An aspartate on a short acidic loop is the most distinctive residue of this site, which lies on an archaeal protein, the Halobacterial output domain-containing protein. The binder is an antibody Fv, numbered sequentially along each chain. All structures and outcomes here are computed predictions, and none comes from an experiment.

Target: MTDDSEAPADTFGVSIGVDDDALRFLVHVPSNLTAPWDDRDAFQRLVEEAVWERLDRERTLGAVGRVADAGERVELGTVTLTPDGTVVDHDLSLPET

Starting design: VH: QVQLQESGPGLVKPSETLSLTCTVSGFDVLRETWHWVRQAPGKGLEWLGVINFKRKTTYNTPFTSRLTISVDTSKNQFSLKLSSVTAADTAVYYCARLGDRAFDHWGQGTLVTVSS VL: EIVLTQSPDFQSVTPKEKVTITCRASQSIGTKLHWYQQKPDQSPKLLIKHASTLQSGIPSRFSGSGSGTDFTLTINSLEAEDAATYYCQQYYSKIRTFGQGTKLEIK

That aspartate is target D21, and VH T33, F53, L98, D100 and R101 all meet it in the starting model. Beside its loop, the target offers a nonpolar patch formed by V18 and L23 on strands and L61 on a helix. The helix also carries R57, E58 and G65. Each round edits the running best, which is initially the starting design.

## Round 1: VH 30 and 99

The edits are L to W at position 30 and G to N at position 99. VH L30, in CDR-H1, rests against target R57, E58 and L61, while VH G99, in CDR-H3, grazes target D21. By prediction, the pair likely makes a far looser binder than the running best. No reliable pose emerges. Either larger side chain could crowd the interface.

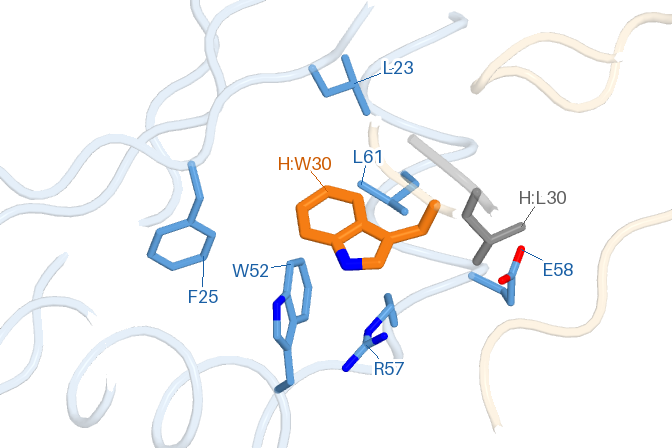
VH L to W at position 30 near target R57, E58 and L61, with the old side chain gray, the new one orange and target residues blue. Each close-up shows one of several predicted models, with close polar atoms joined by dashes; the text follows the consensus of the predictions, so the two can differ.

## Round 2: VH 53 and 101

F to E at position 53 accompanies R to Y at position 101. VH F53, in CDR-H2, covers target V18, D21, A22 and L23, and VH R101, in CDR-H3, forms salt bridges with target D20 and D21. With both applied, modelled binding is greatly reduced, and the complex is uncertain. Adding negative charge while removing positive charge plausibly suits the acidic loop poorly.

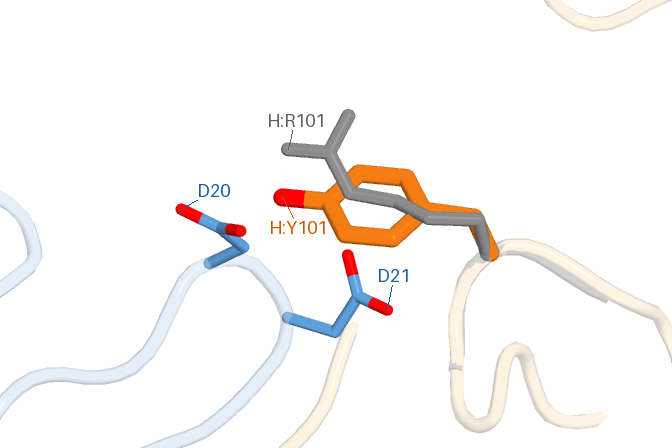
VH R to Y at position 101, overlaid on the earlier pose beside target D20 and D21.

## Round 3: VH 54 and 57

CDR-H2 receives K to L at position 54 and T to A at position 57. VH K54 touches target G65, hydrogen bonds to the A68 backbone and pairs with D69, whereas VH T57 has no lasting contact. Predicted binding is sharply down against the running best, with no dependable pose. Losing the lysine's polar contacts may contribute, but so may a change in loop shape.

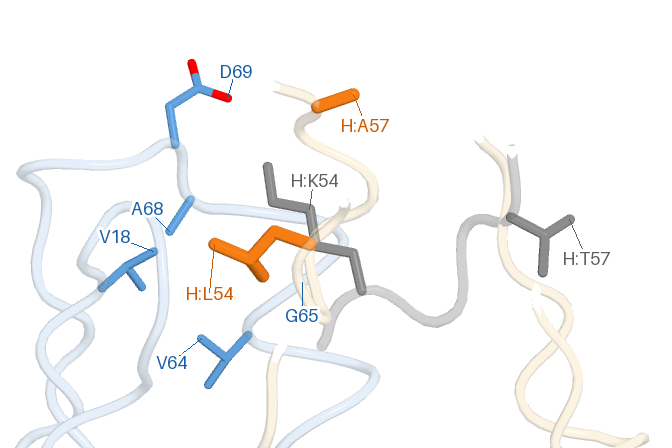
VH K to L at position 54 and T to A at position 57, with target G65, A68 and D69.

## Round 4: VH 31 and 101

R to I at position 31 comes with R to K at position 101. VH R31, in CDR-H1, shares a backbone hydrogen bond with target L23, lies against L23 and L61, and pairs with E48. VH R101 holds the acidic loop. The binder is expected to bind much less tightly, and its placement is unresolved. Branched isoleucine may fit badly, or lysine may replace arginine poorly.

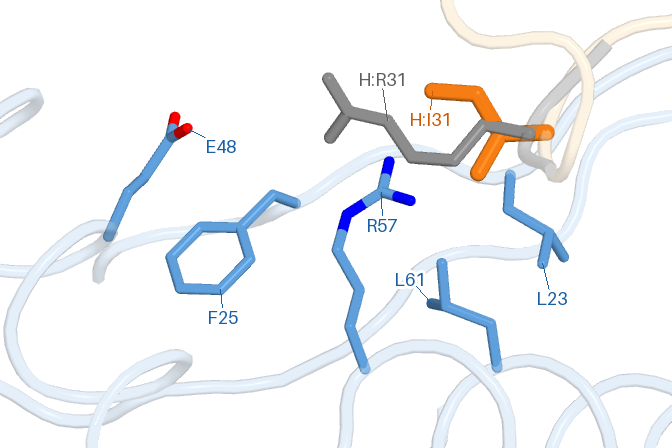
VH R to I at position 31 near target L23, E48 and L61.

## Round 5: VH 31 and 54

R to K at position 31 and K to E at position 54 alter the partners of target E48 and D69, respectively. Following these edits, the target is predicted to be bound far worse than by the running best. No pose is trustworthy. Repulsion between VH E54 and target D69 is a possible cause, although neither edit is isolated.

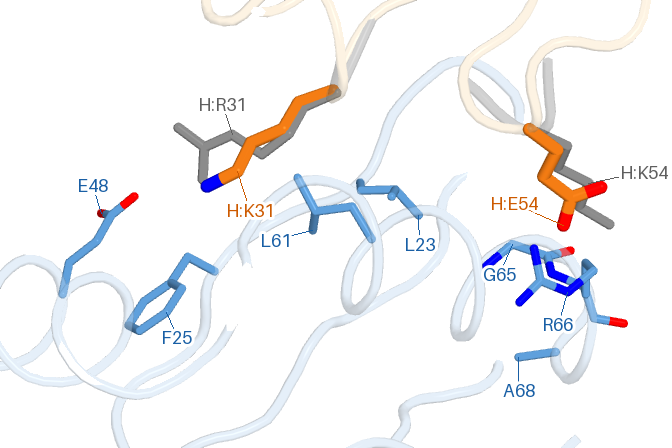
VH R to K at position 31 and K to E at position 54, overlaid on the earlier pose near target L23, E48 and G65.

## Round 6: VH 31 and 99

The edits are R to M at position 31 and G to A at position 99. The arginine contacts target L23, L61 and E48, and the glycine skims target D21. The pair likely makes a tighter binder in the model, and it becomes the running best.

VH M31 gives up the salt bridge, keeps the backbone bond and packing, and adds contacts with target R24 and F25. A flexible nonpolar chain seems to suit this patch, though VH A99, which has no steady contact, may help indirectly.

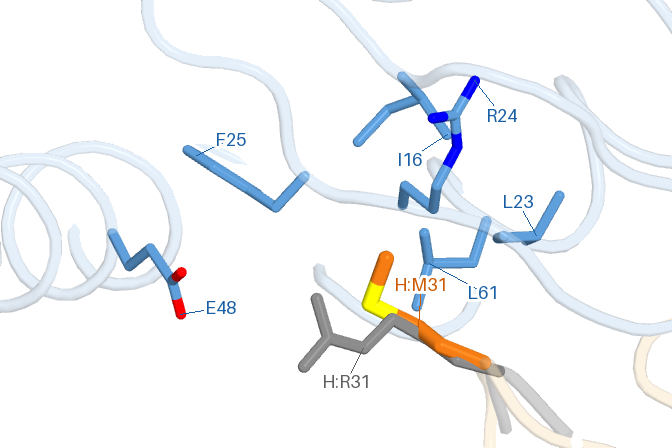
VH R to M at position 31 among target L23, R24, F25 and L61.

## Round 7: VH 28 and 33

CDR-H1 receives D to S at position 28 and T to I at position 33. VH D28 pairs with target R57, and VH T33 hydrogen bonds to the backbone of target D21. With these applied, computed binding is greatly reduced, and no convincing pose remains. The loss of the charge, the hydroxyl or both may be responsible.

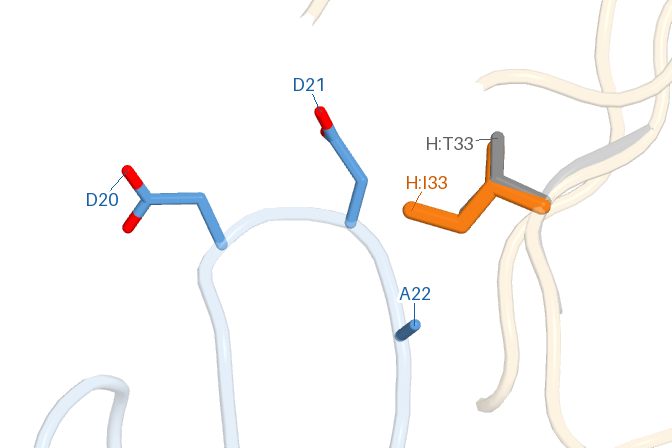
VH T to I at position 33, overlaid on the earlier pose beside target D20, D21 and A22.

## Round 8: VH 32 and 33

E to L at position 32 joins T to Y at position 33. VH E32 only brushes target D21 and A22, next to the hydrogen bonds of VH T33. Predicted binding is far down against the running best, leaving the arrangement uncertain. Tyrosine may be too large for the threonine's place, but the leucine could also matter.

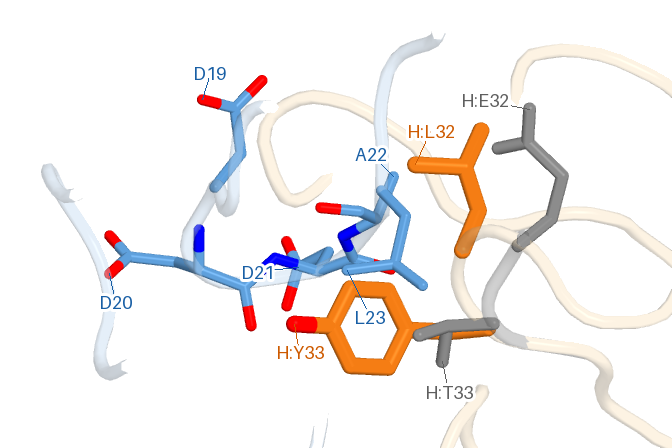
VH E to L at position 32 and T to Y at position 33, overlaid on the earlier pose near target D21 and A22.

## Round 9: VH 53

F to K at position 53 replaces the ring lying over target V18, D21, A22 and L23. With this edit, the binder is expected to bind much less tightly.

VH K53 hydrogen bonds to the backbone of target D19 and D20 but no longer reaches V18. Elsewhere, VH D100 gains a backbone bond to target D21, and target R24 pairs with VH E32 while nearing the like charge of VH R97. The new polar contacts apparently cannot repay the lost aromatic packing.

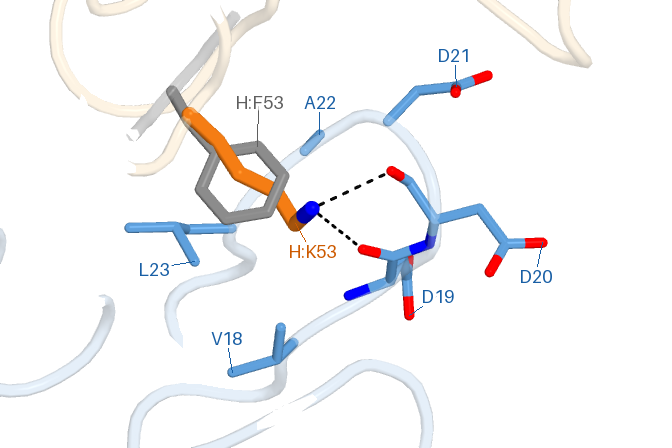
VH F to K at position 53 beside target V18 through L23.

## Round 10: VH 32

E to K at position 32 reverses the charge of a residue that lightly touches target D21 and A22. Following this edit, the target is predicted to be bound far worse. The model settles on no clear pose. Those faint contacts do not explain the loss, though repulsion from nearby target R24 might.

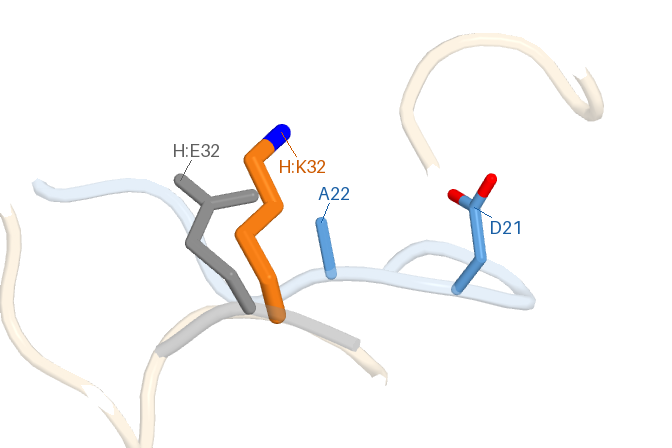
VH E to K at position 32 near target D21 and A22.

## Round 11: VH 31

M to Q at position 31 exchanges the side chain nestled against target L23, R24, F25 and L61 for a polar one of similar length. This likely makes a looser binder than the running best, by prediction. VH Q31 adds a hydrogen bond to the target L23 backbone but loses R24 and F25. Nonpolar packing appears to be worth more here than the extra bond.

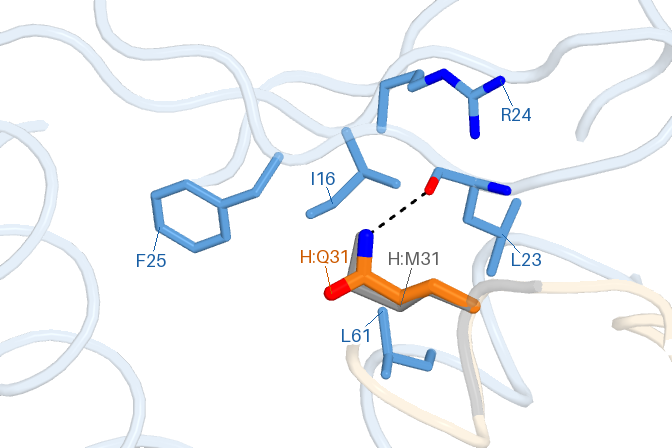
VH M to Q at position 31 among target L23, R24, F25 and L61.

## Round 12: VH 54 and 101

K to L at position 54 is combined with R to K at position 101. In the running best, VH K54 simply rests on target G65, while VH R101 bridges target D20 and D21. With both edits applied, modelled binding is reduced.

VH L54 still touches target G65, but VH K101 engages only target D21. VH F53 also loses target V18, and VH T73 its hydrogen bond to target E58. Arginine's broad charged group probably spans two aspartates better, though the leucine may share the blame.

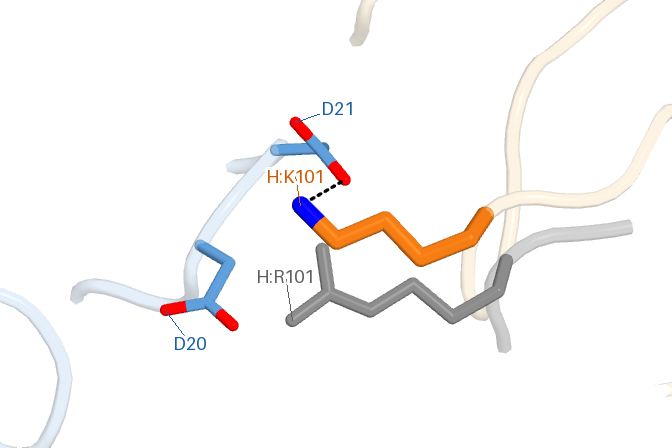
VH R to K at position 101 beside target D20 and D21.

## Round 13: VH 53

F to L at position 53 puts a smaller nonpolar group in place of the ring spanning target V18, D21, A22 and L23. Predicted binding is steeply down against the running best, without a reliable pose. Hydrophobicity alone seems insufficient, which suggests that the ring's size and flat shape matter.

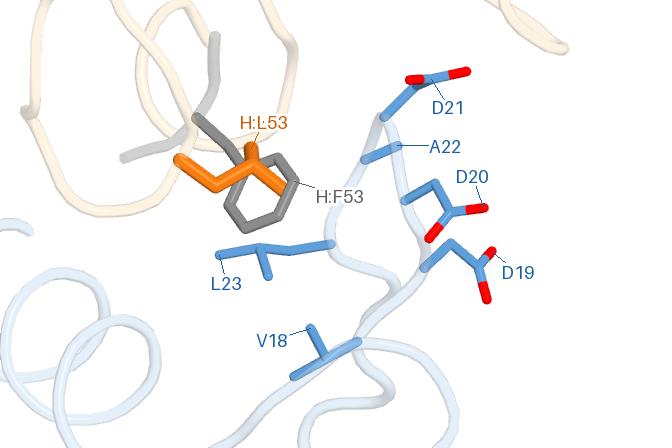
VH F to L at position 53 near target V18, D21, A22 and L23.

## Round 14: VH 54

K to R at position 54 keeps the charge of the residue resting on target G65. With this edit, the binder is expected to bind more tightly, and it becomes the running best.

VH R54 retains that contact and hydrogen bonds to the backbone of target G65 and A68. Arginine's several donors probably suit the carbonyls exposed near the helix end. Meanwhile VH E32 gains a salt bridge to target R24, and VH T33 loses its backbone-to-backbone bond with target D21.

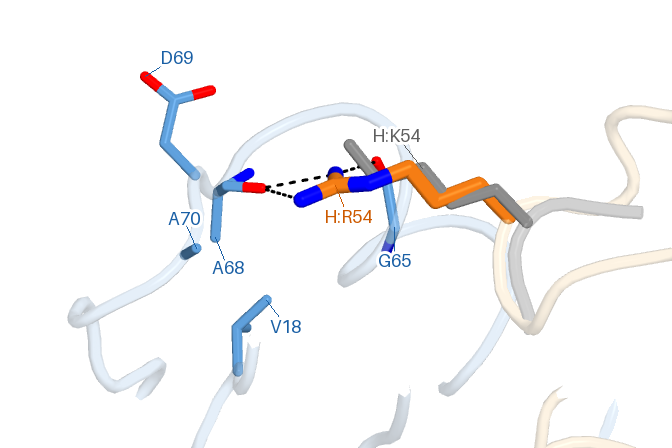
VH K to R at position 54 near target G65, A68 and D69.

## Round 15: VH 33

T to Y at position 33 now comes alone, replacing a residue hydrogen bonded to the target D21 backbone. With it applied, computed binding is greatly reduced, and the binder has no clear placement. A bulky ring presumably cannot fit where the small threonine approaches the loop.

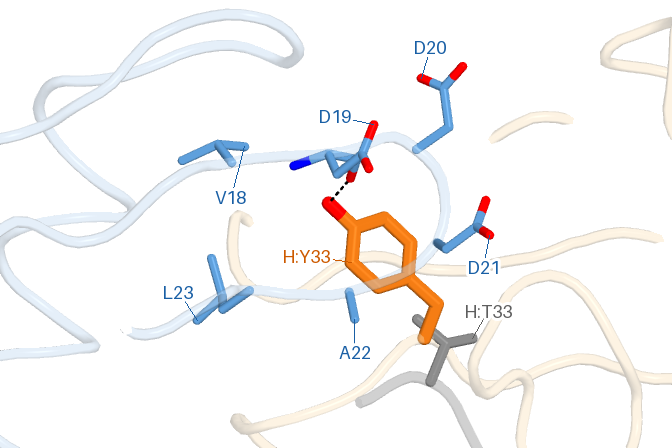
VH T to Y at position 33 beside target D20, D21 and A22.

## Round 16: VH 28 and 54

The edits are D to E at position 28 and R to L at position 54. The aspartate pairs with target R57, and the arginine bonds to target G65 and A68. Predicted binding is far down against the running best, with the pose in doubt. Leucine's side chain cannot donate hydrogen bonds, and the longer glutamate may misplace its charge.

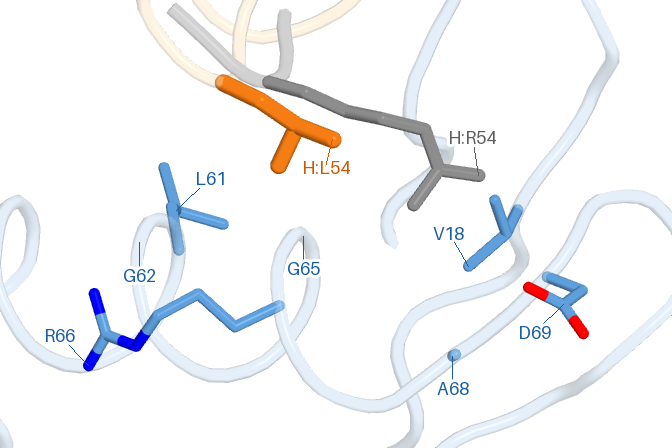
VH R to L at position 54, overlaid on the earlier pose near target G65 and A68.

## Round 17: VH 32 and 103

E to Q at position 32 accompanies F to L at position 103. VH E32 pairs with target R24, while VH F103, in CDR-H3, has no persistent target contact. With these edits, the binder is expected to bind more tightly, and both are carried forward.

VH Q32 loses the salt bridge and only grazes target D21, A22 and L23, and VH L103 makes no steady contact. The contacts do not explain the gain. Removing a negative charge near the acidic loop may help, as may repacking within the Fv.

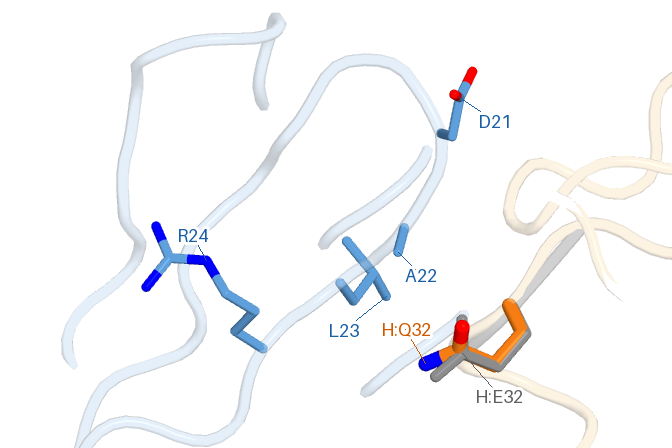
VH E to Q at position 32 near target D21, A22, L23 and R24.

## Round 18: VH 54

R to Y at position 54 replaces the donor to the backbone of target G65 and A68. Following this edit, the target is predicted to be bound far worse than by the running best. VH Y54 touches target G65 but makes neither hydrogen bond, and VH F53 loses target V18. A new salt bridge from VH R55 to target E58 apparently fails to compensate.

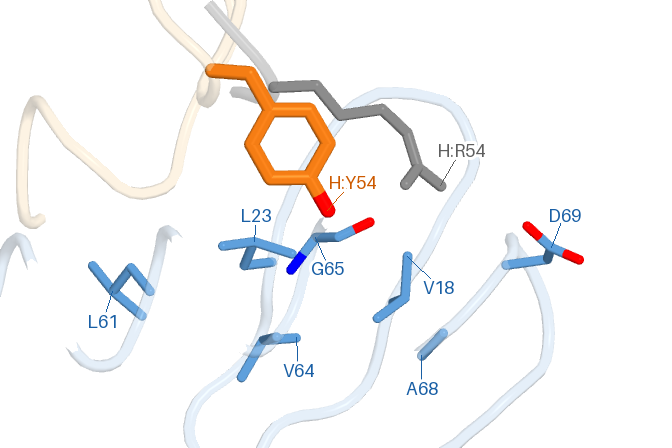
VH R to Y at position 54 near target V18, G65 and A68.

## What the target wants

The best design overall comes from round 17, with a confidently modelled interface and far better predicted binding than the start. It carries VH M31, Q32, R54, A99 and L103, and VL is unchanged.

Final design: VH: QVQLQESGPGLVKPSETLSLTCTVSGFDVLMQTWHWVRQAPGKGLEWLGVINFRRKTTYNTPFTSRLTISVDTSKNQFSLKLSSVTAADTAVYYCARLADRALDHWGQGTLVTVSS VL: EIVLTQSPDFQSVTPKEKVTITCRASQSIGTKLHWYQQKPDQSPKLLIKHASTLQSGIPSRFSGSGSGTDFTLTINSLEAEDAATYYCQQYYSKIRTFGQGTKLEIK

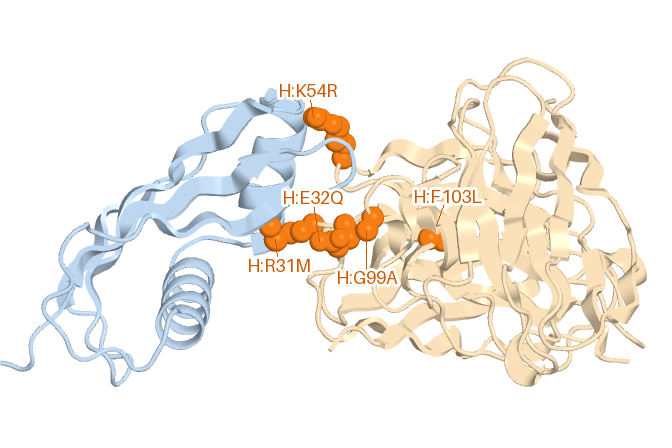
The final complex, with the target pale blue, the binder pale orange and side chains that differ from the start as orange spheres.

The predictions favor nonpolar packing on the target's strands, flanked by well-placed polar groups. Single edits support phenylalanine at VH 53 over target V18 and L23, methionine at VH 31 against target L23, F25 and L61, and arginine at VH 54 for the backbone of target G65 and A68. They also favor the small threonine at VH 33 beside target D21.

Other preferences rest on paired edits and are less certain: arginine at VH 101 across target D20 and D21, aspartate at VH 28 opposite target R57, leucine at VH 30 along the helix, and neutral glutamine at VH 32. VH T73 and L98 contact the target but remain untested.

The predictions disfavor lysine at VH 32, bulk at VH 33, a polar substitute for VH M31, and loss of either the VH 53 ring or the VH 54 hydrogen bonds. At this site, a new polar contact does not appear to make up for lost nonpolar packing.